# Substitutions in a minibinder against a Streptomyces cupin

This site on a Streptomyces cupin mixes nonpolar side chains, exposed backbone and charges of both signs. The chemical problem for a 93-residue minibinder is to cover the greasy parts without stranding polar groups away from water. No affinity measurements underlie what follows; structures and outcomes alike are computed.

Target sequence: MAGDGFLVPPGRSRGGERRFLGDPLRMLVEGADTGGAFTAVELVHERGFSTPWHVHRNEDEALYVLDGELVVICGEERWEAGPGGFVHLPRSVPHGLKVVSESARILALCVPSGFEHFARDVADLRIGEETAHQLADIAGKYGVQVLGPLPER

Starting binder: MFFNLDREERRERLRELLRELENGDDPSEEGLGALLYLLLFQEPDIDDPYFDPDEYYRMSRRAWRGFDEEEFRDYERRHRQYFINKVRRLLAQ

Each mutant is compared with the baseline, the best design so far. Substitutions are always in the binder, and target residues are identified as such.

## Mutant 1: I46H+L90R

I46 grazes target E152, and L90 has no steady contact. Does I46H+L90R weaken binding?

Prediction: No, it strengthens it, and both substitutions join the baseline. H46 packs against and hydrogen-bonds to target E152, while R90 brushes target E46 and R47. Polar groups plausibly suit these charged neighbours better, though neither change is tested alone.

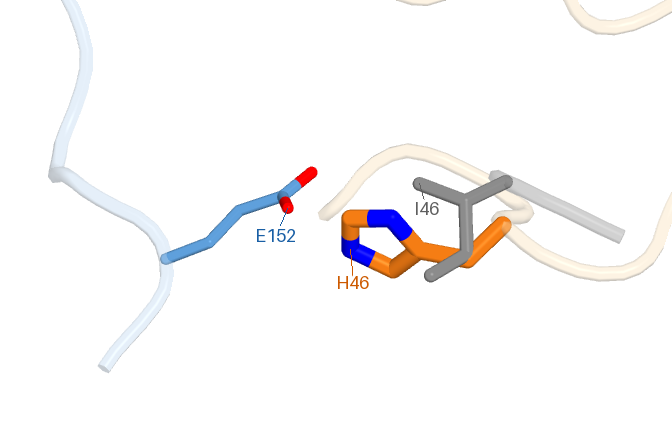
I46H beside target E152, with the old side chain gray, the new one orange and the target blue. Each close-up shows one of several predicted models, with close polar atoms joined by dashes; some don't hold up in repeat predictions, and the text doesn't count them.

## Mutant 2: E43A+Q93L

E43 forms a salt bridge with target K98 and a backbone hydrogen bond with target G48. Q93 hydrogen-bonds to the backbone of target R47. Is E43A+Q93L worth synthesizing for tighter binding?

Prediction: Probably not; binding looks unchanged. A43 keeps only the backbone bond, and L93 loses contact. The lost polar interactions apparently contribute little, perhaps because water competes for them.

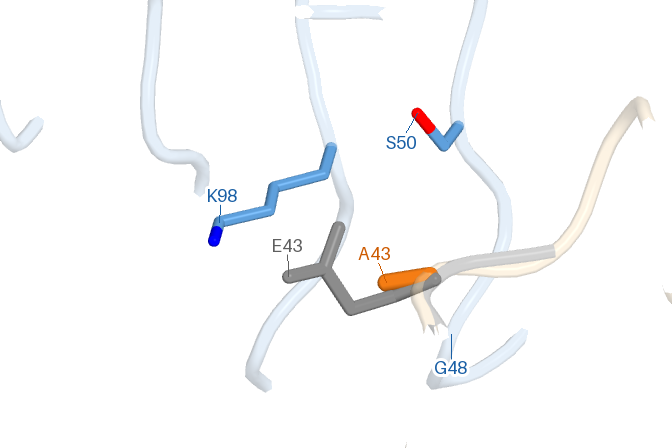
E43A with target G48, S50 and K98.

## Mutant 3: L40A+A63R

L40 packs against target A132, and A63 grazes target A132 and H133. Does L40A+A63R strengthen the binder's hold?

Prediction: No, binding gets much weaker. No reliable bound arrangement emerges. Shrinking L40 may leave a gap, or arginine may crowd the same target helix.

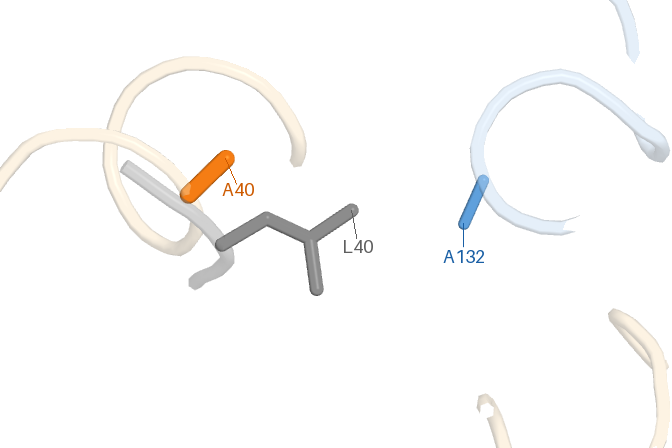
L40A overlaid on the baseline's pose, with target A132.

## Mutant 4: F41R

F41 lies against target L21, F49, P52 and L135, and shares a backbone hydrogen bond with target S50. Does F41R improve on the baseline?

Prediction: No, binding declines sharply. The model cannot place the binder with confidence. Burying a charge among these nonpolar residues is probably too costly.

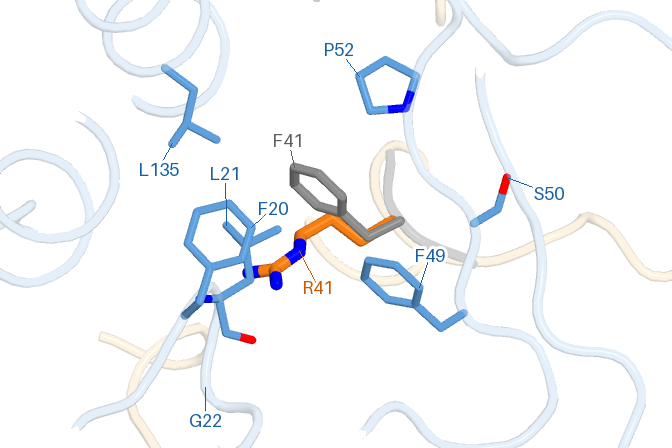
F41R overlaid on the baseline's pose, with target L21, F49, P52 and L135.

## Mutant 5: Y57R+W64R

Y57 contacts target P149 and hydrogen-bonds to target E152. W64 rests on target P52, L135, V146 and G148. Does Y57R+W64R weaken binding?

Prediction: Yes, severely. The docking becomes uncertain. Arginine seems especially ill suited to W64's greasy surroundings, but losing Y57 may also matter.

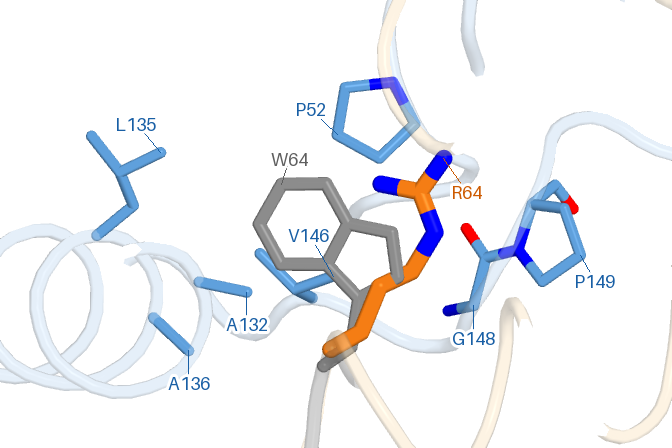
W64R overlaid on the baseline's pose, with target P52, L135 and V146.

## Mutant 6: R7Y+L40F

R7 forms a salt bridge with target E46, and L40 touches target A132. Is R7Y+L40F worth making for a tighter complex?

Prediction: Probably not; binding looks much the same. Y7 loses contact, while F40 still meets target A132. The salt bridge seems dispensable, and position 40 appears to accept a larger hydrophobe.

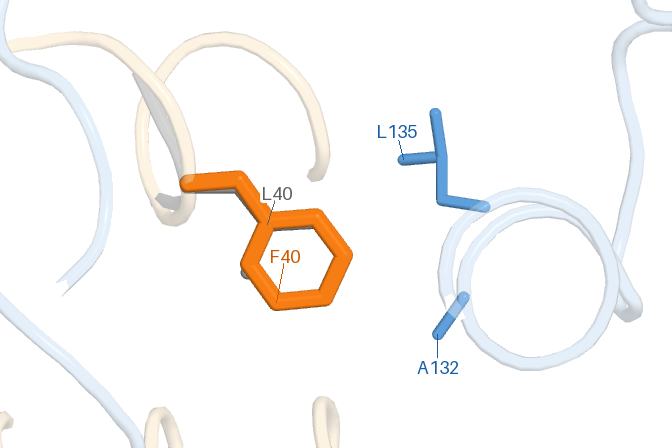
L40F with target A132 and L135.

## Mutant 7: M1F+W64E

M1 packs against target R126 and I127, while W64 covers the patch around target P52 and L135. Does M1F+W64E strengthen the hold?

Prediction: No, binding gets far weaker. F1 adds contact with target L125. E64 hydrogen-bonds to the backbone of target G148 but abandons target P52 and L135. That lost nonpolar cover is the likelier cause.

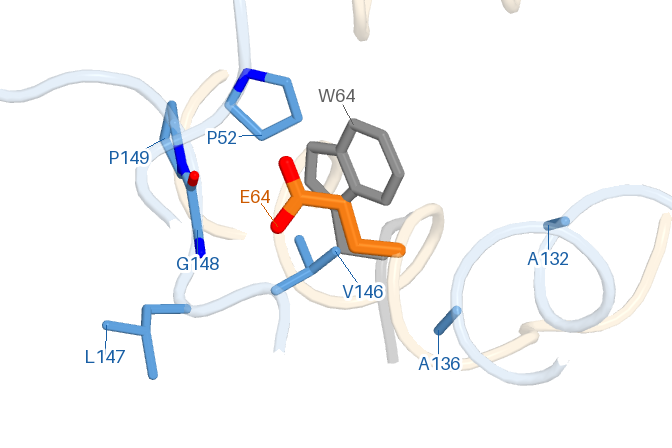
W64E with target P52, V146 and G148.

## Mutant 8: M59Y+W64F

M59 has no steady contact, whereas W64 reaches from target L135 to G148. Is binding better with M59Y+W64F?

Prediction: No, it declines, though less than in the mutants with a charge at 64. Y59 stays clear of the target. F64 keeps target P52, V146 and G148 and adds P149, but misses L135. The smaller ring probably fills the space less completely, although M59Y could contribute.

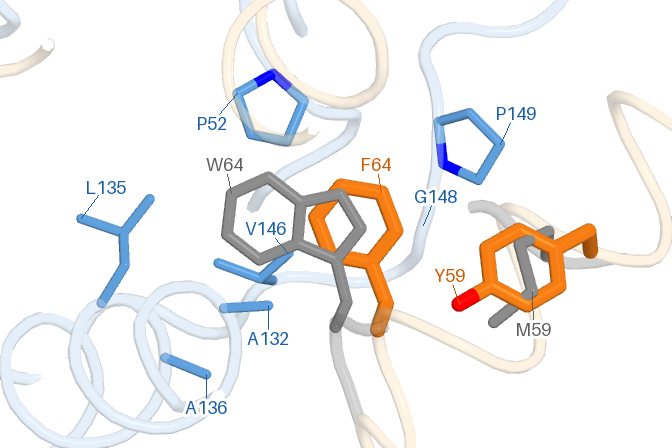
W64F and M59Y, with target P52, L135, V146 and P149.

## Mutant 9: L5I+Q42P

L5 skims target G22, and Q42 packs against target G48. Does L5I+Q42P weaken binding?

Prediction: Yes, greatly. No dependable complex is found. Proline may distort the loop between F41 and E43, which both bond to target backbone, but this pair alone cannot settle the cause.

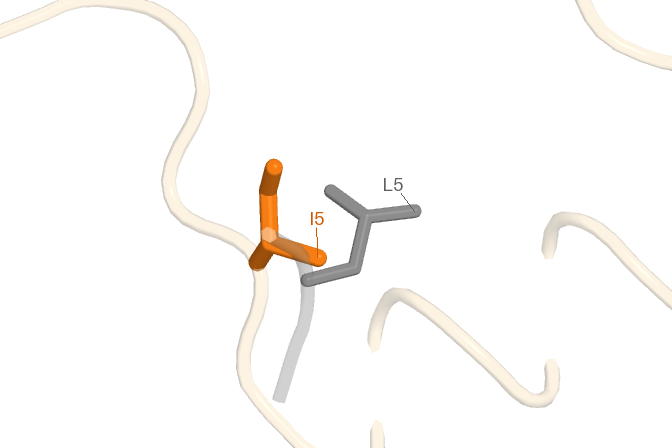
L5I overlaid on the baseline's pose, with no target residue close enough to draw.

## Mutant 10: F67W

F67 leans on target E129. Does F67W merit synthesis as a tighter binder?

Prediction: Probably not; binding looks unchanged. W67 merely brushes target E129 and E130, an acidic stretch that probably offers a larger ring little to bury.

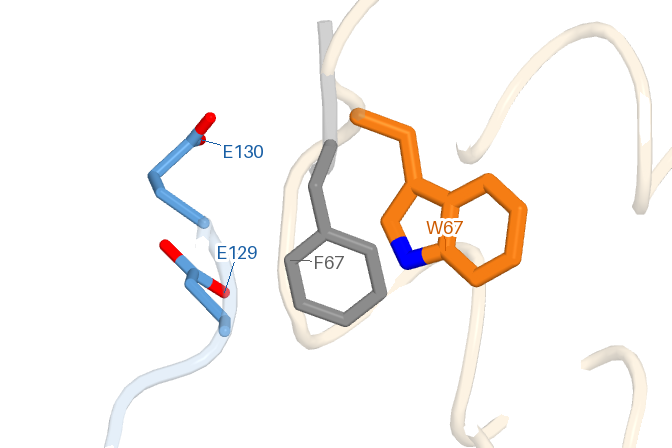
F67W with target E129 and E130.

## Mutant 11: Q42R+R61K

Q42 touches target G48, and R61 touches target P149. Does Q42R+R61K tighten the binder's grip?

Prediction: No, binding stays roughly where it is. Both contacts persist, and R42 adds a hydrogen bond to the backbone of target R47. Small losses elsewhere may offset it.

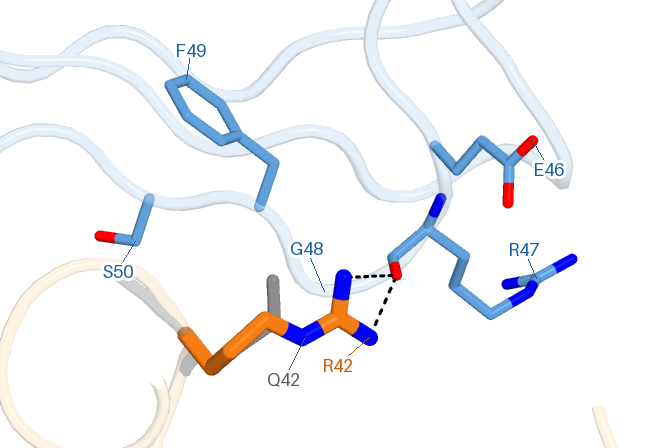
Q42R with target R47, G48 and F49.

## Mutant 12: F41H

F41 sits among target L21, F49, P52 and L135. Does F41H bind better than the baseline?

Prediction: No, binding falls steeply. H41 retains the backbone bond with target S50 but loses the packing. Together with F41R, this suggests that the position needs hydrophobic bulk, which a smaller polar ring cannot supply.

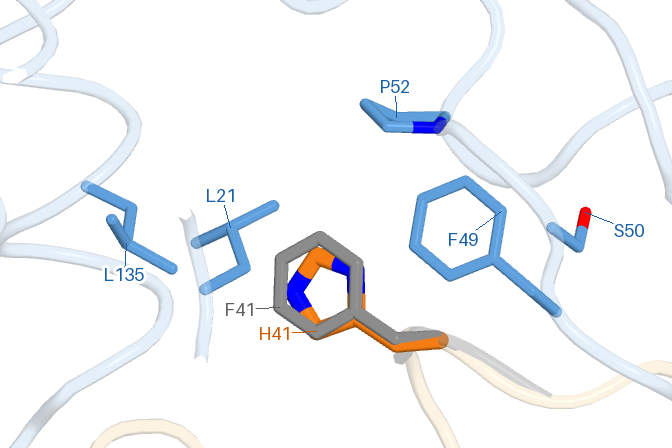
F41H with target L21, F49, S50, P52 and L135.

## Mutant 13: Q42Y

Q42 packs only against target G48. Does Q42Y weaken binding?

Prediction: No, it strengthens it, and Y42 enters the baseline. Tyrosine covers both target G48 and F49. Its flat ring likely extends the nonpolar contact beside F41 in a way glutamine and arginine do not.

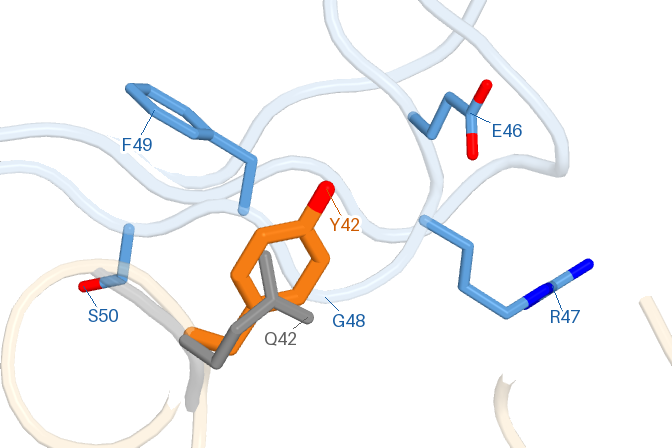
Q42Y with target R47, G48 and F49.

## Mutant 14: R10K

R10 hydrogen-bonds to the backbone of target G22 and pairs with target D23. Is R10K worth synthesizing for higher affinity?

Prediction: Probably not; binding looks equivalent. K10 preserves both interactions, though it lies near the like charge of target R19. Either cation seems to serve.

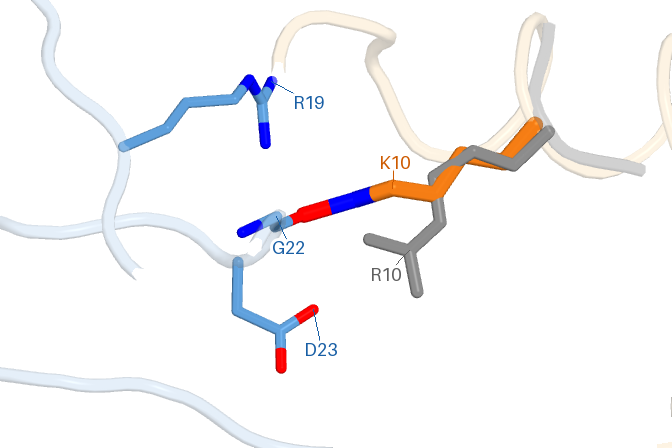
R10K with target R19, G22 and D23.

## Mutant 15: L39F+E55D

Neither L39 nor E55 steadily contacts the target. Does L39F+E55D strengthen the hold?

Prediction: No, binding stays about level. F39 and D55 also make no lasting contact, which probably explains the indifference.

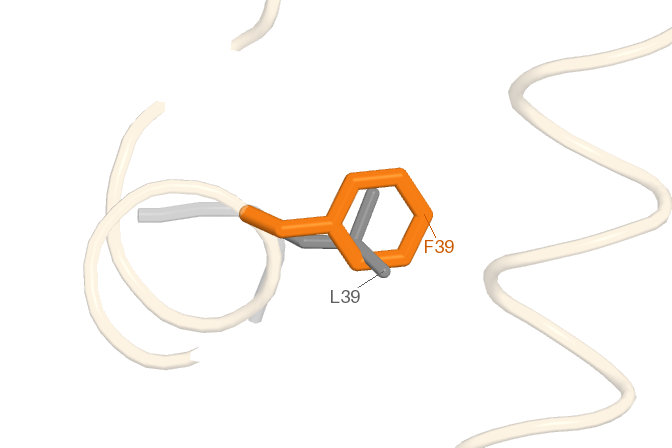
L39F, with no target residue close enough to draw.

## Mutant 16: M1D+E69F

M1 rests on target R126 and I127, and E69 sits near the like charge of target E129. Does M1D+E69F improve on the baseline?

Prediction: Yes, binding improves, and both substitutions are carried forward. D1 keeps the packing and hydrogen-bonds to the backbone of target I127. F69 packs against target G128 and E129, and its backbone bonds to the latter. Relieved repulsion and added contacts could both help, so the credit cannot be divided.

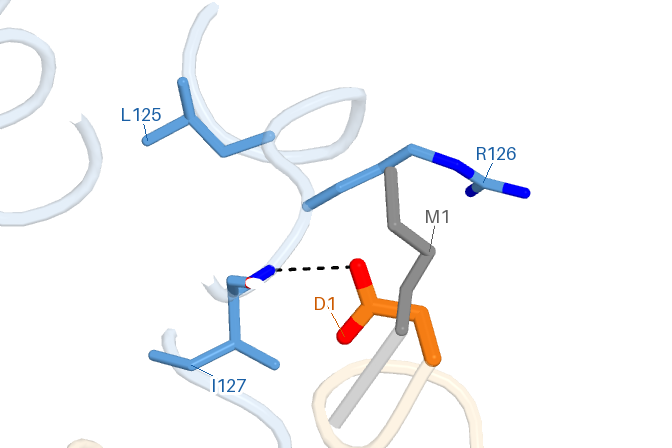
M1D with target L125, R126 and I127.

## Mutant 17: L5I

L5 lightly touches target R19 and G22. Does L5I weaken binding?

Prediction: No, binding looks unaffected. I5 makes the same glancing contacts. Although the baseline has since changed, this points to Q42P as the problem in mutant 9.

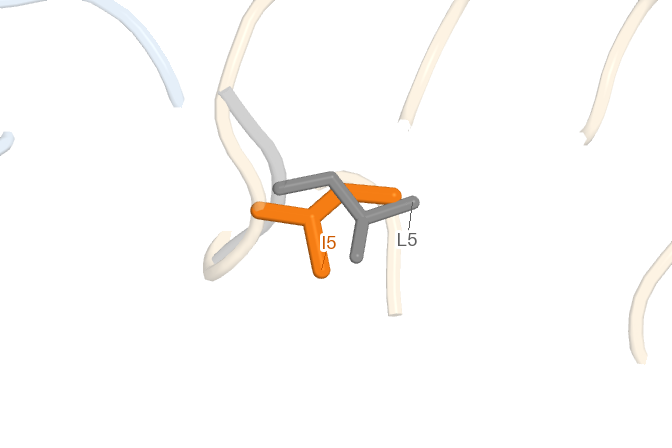
L5I, with no target residue close enough to draw.

## What this target wants

The best design is mutant 16, which carries M1D+Q42Y+I46H+E69F+L90R. It has a confidently modelled interface and is predicted to bind far better than the starting binder.

Final binder: DFFNLDREERRERLRELLRELENGDDPSEEGLGALLYLLLFYEPDHDDPYFDPDEYYRMSRRAWRGFDFEEFRDYERRHRQYFINKVRRRLAQ

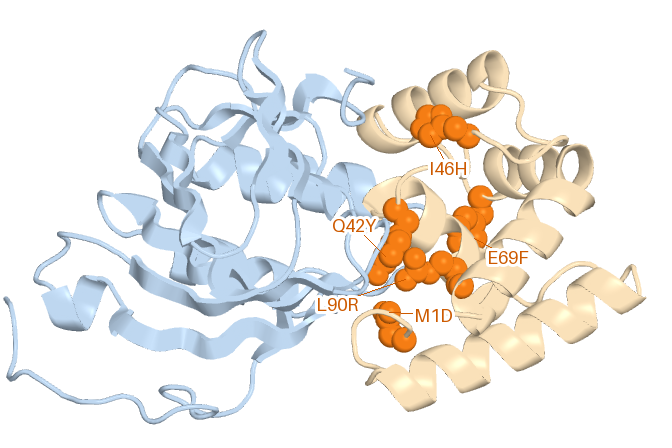
The final complex, with the target pale blue, the binder pale orange and the substituted side chains as orange spheres.

The predictions favor large hydrophobic rings at the centre: F41 against target L21, F49 and L135, and W64 against target P52, L135 and V146. The evidence is firmest for F41, since W64 is only changed in pairs. Beside them, they favor tyrosine at 42, covering target G48 and F49, and accept leucine or phenylalanine at 40, against target A132.

Around this core, the favored pairs are H46 with R90, near the target's E152 and E46 respectively, and D1 with F69, along the target loop from R126 to E129. Arginine and lysine both suit position 10, while the salt bridges from binder positions 7 and 43 appear optional.

The predictions argue against polar or charged side chains at 41, a charge or smaller ring at 64, proline at 42, and alanine at 40 combined with arginine at 63.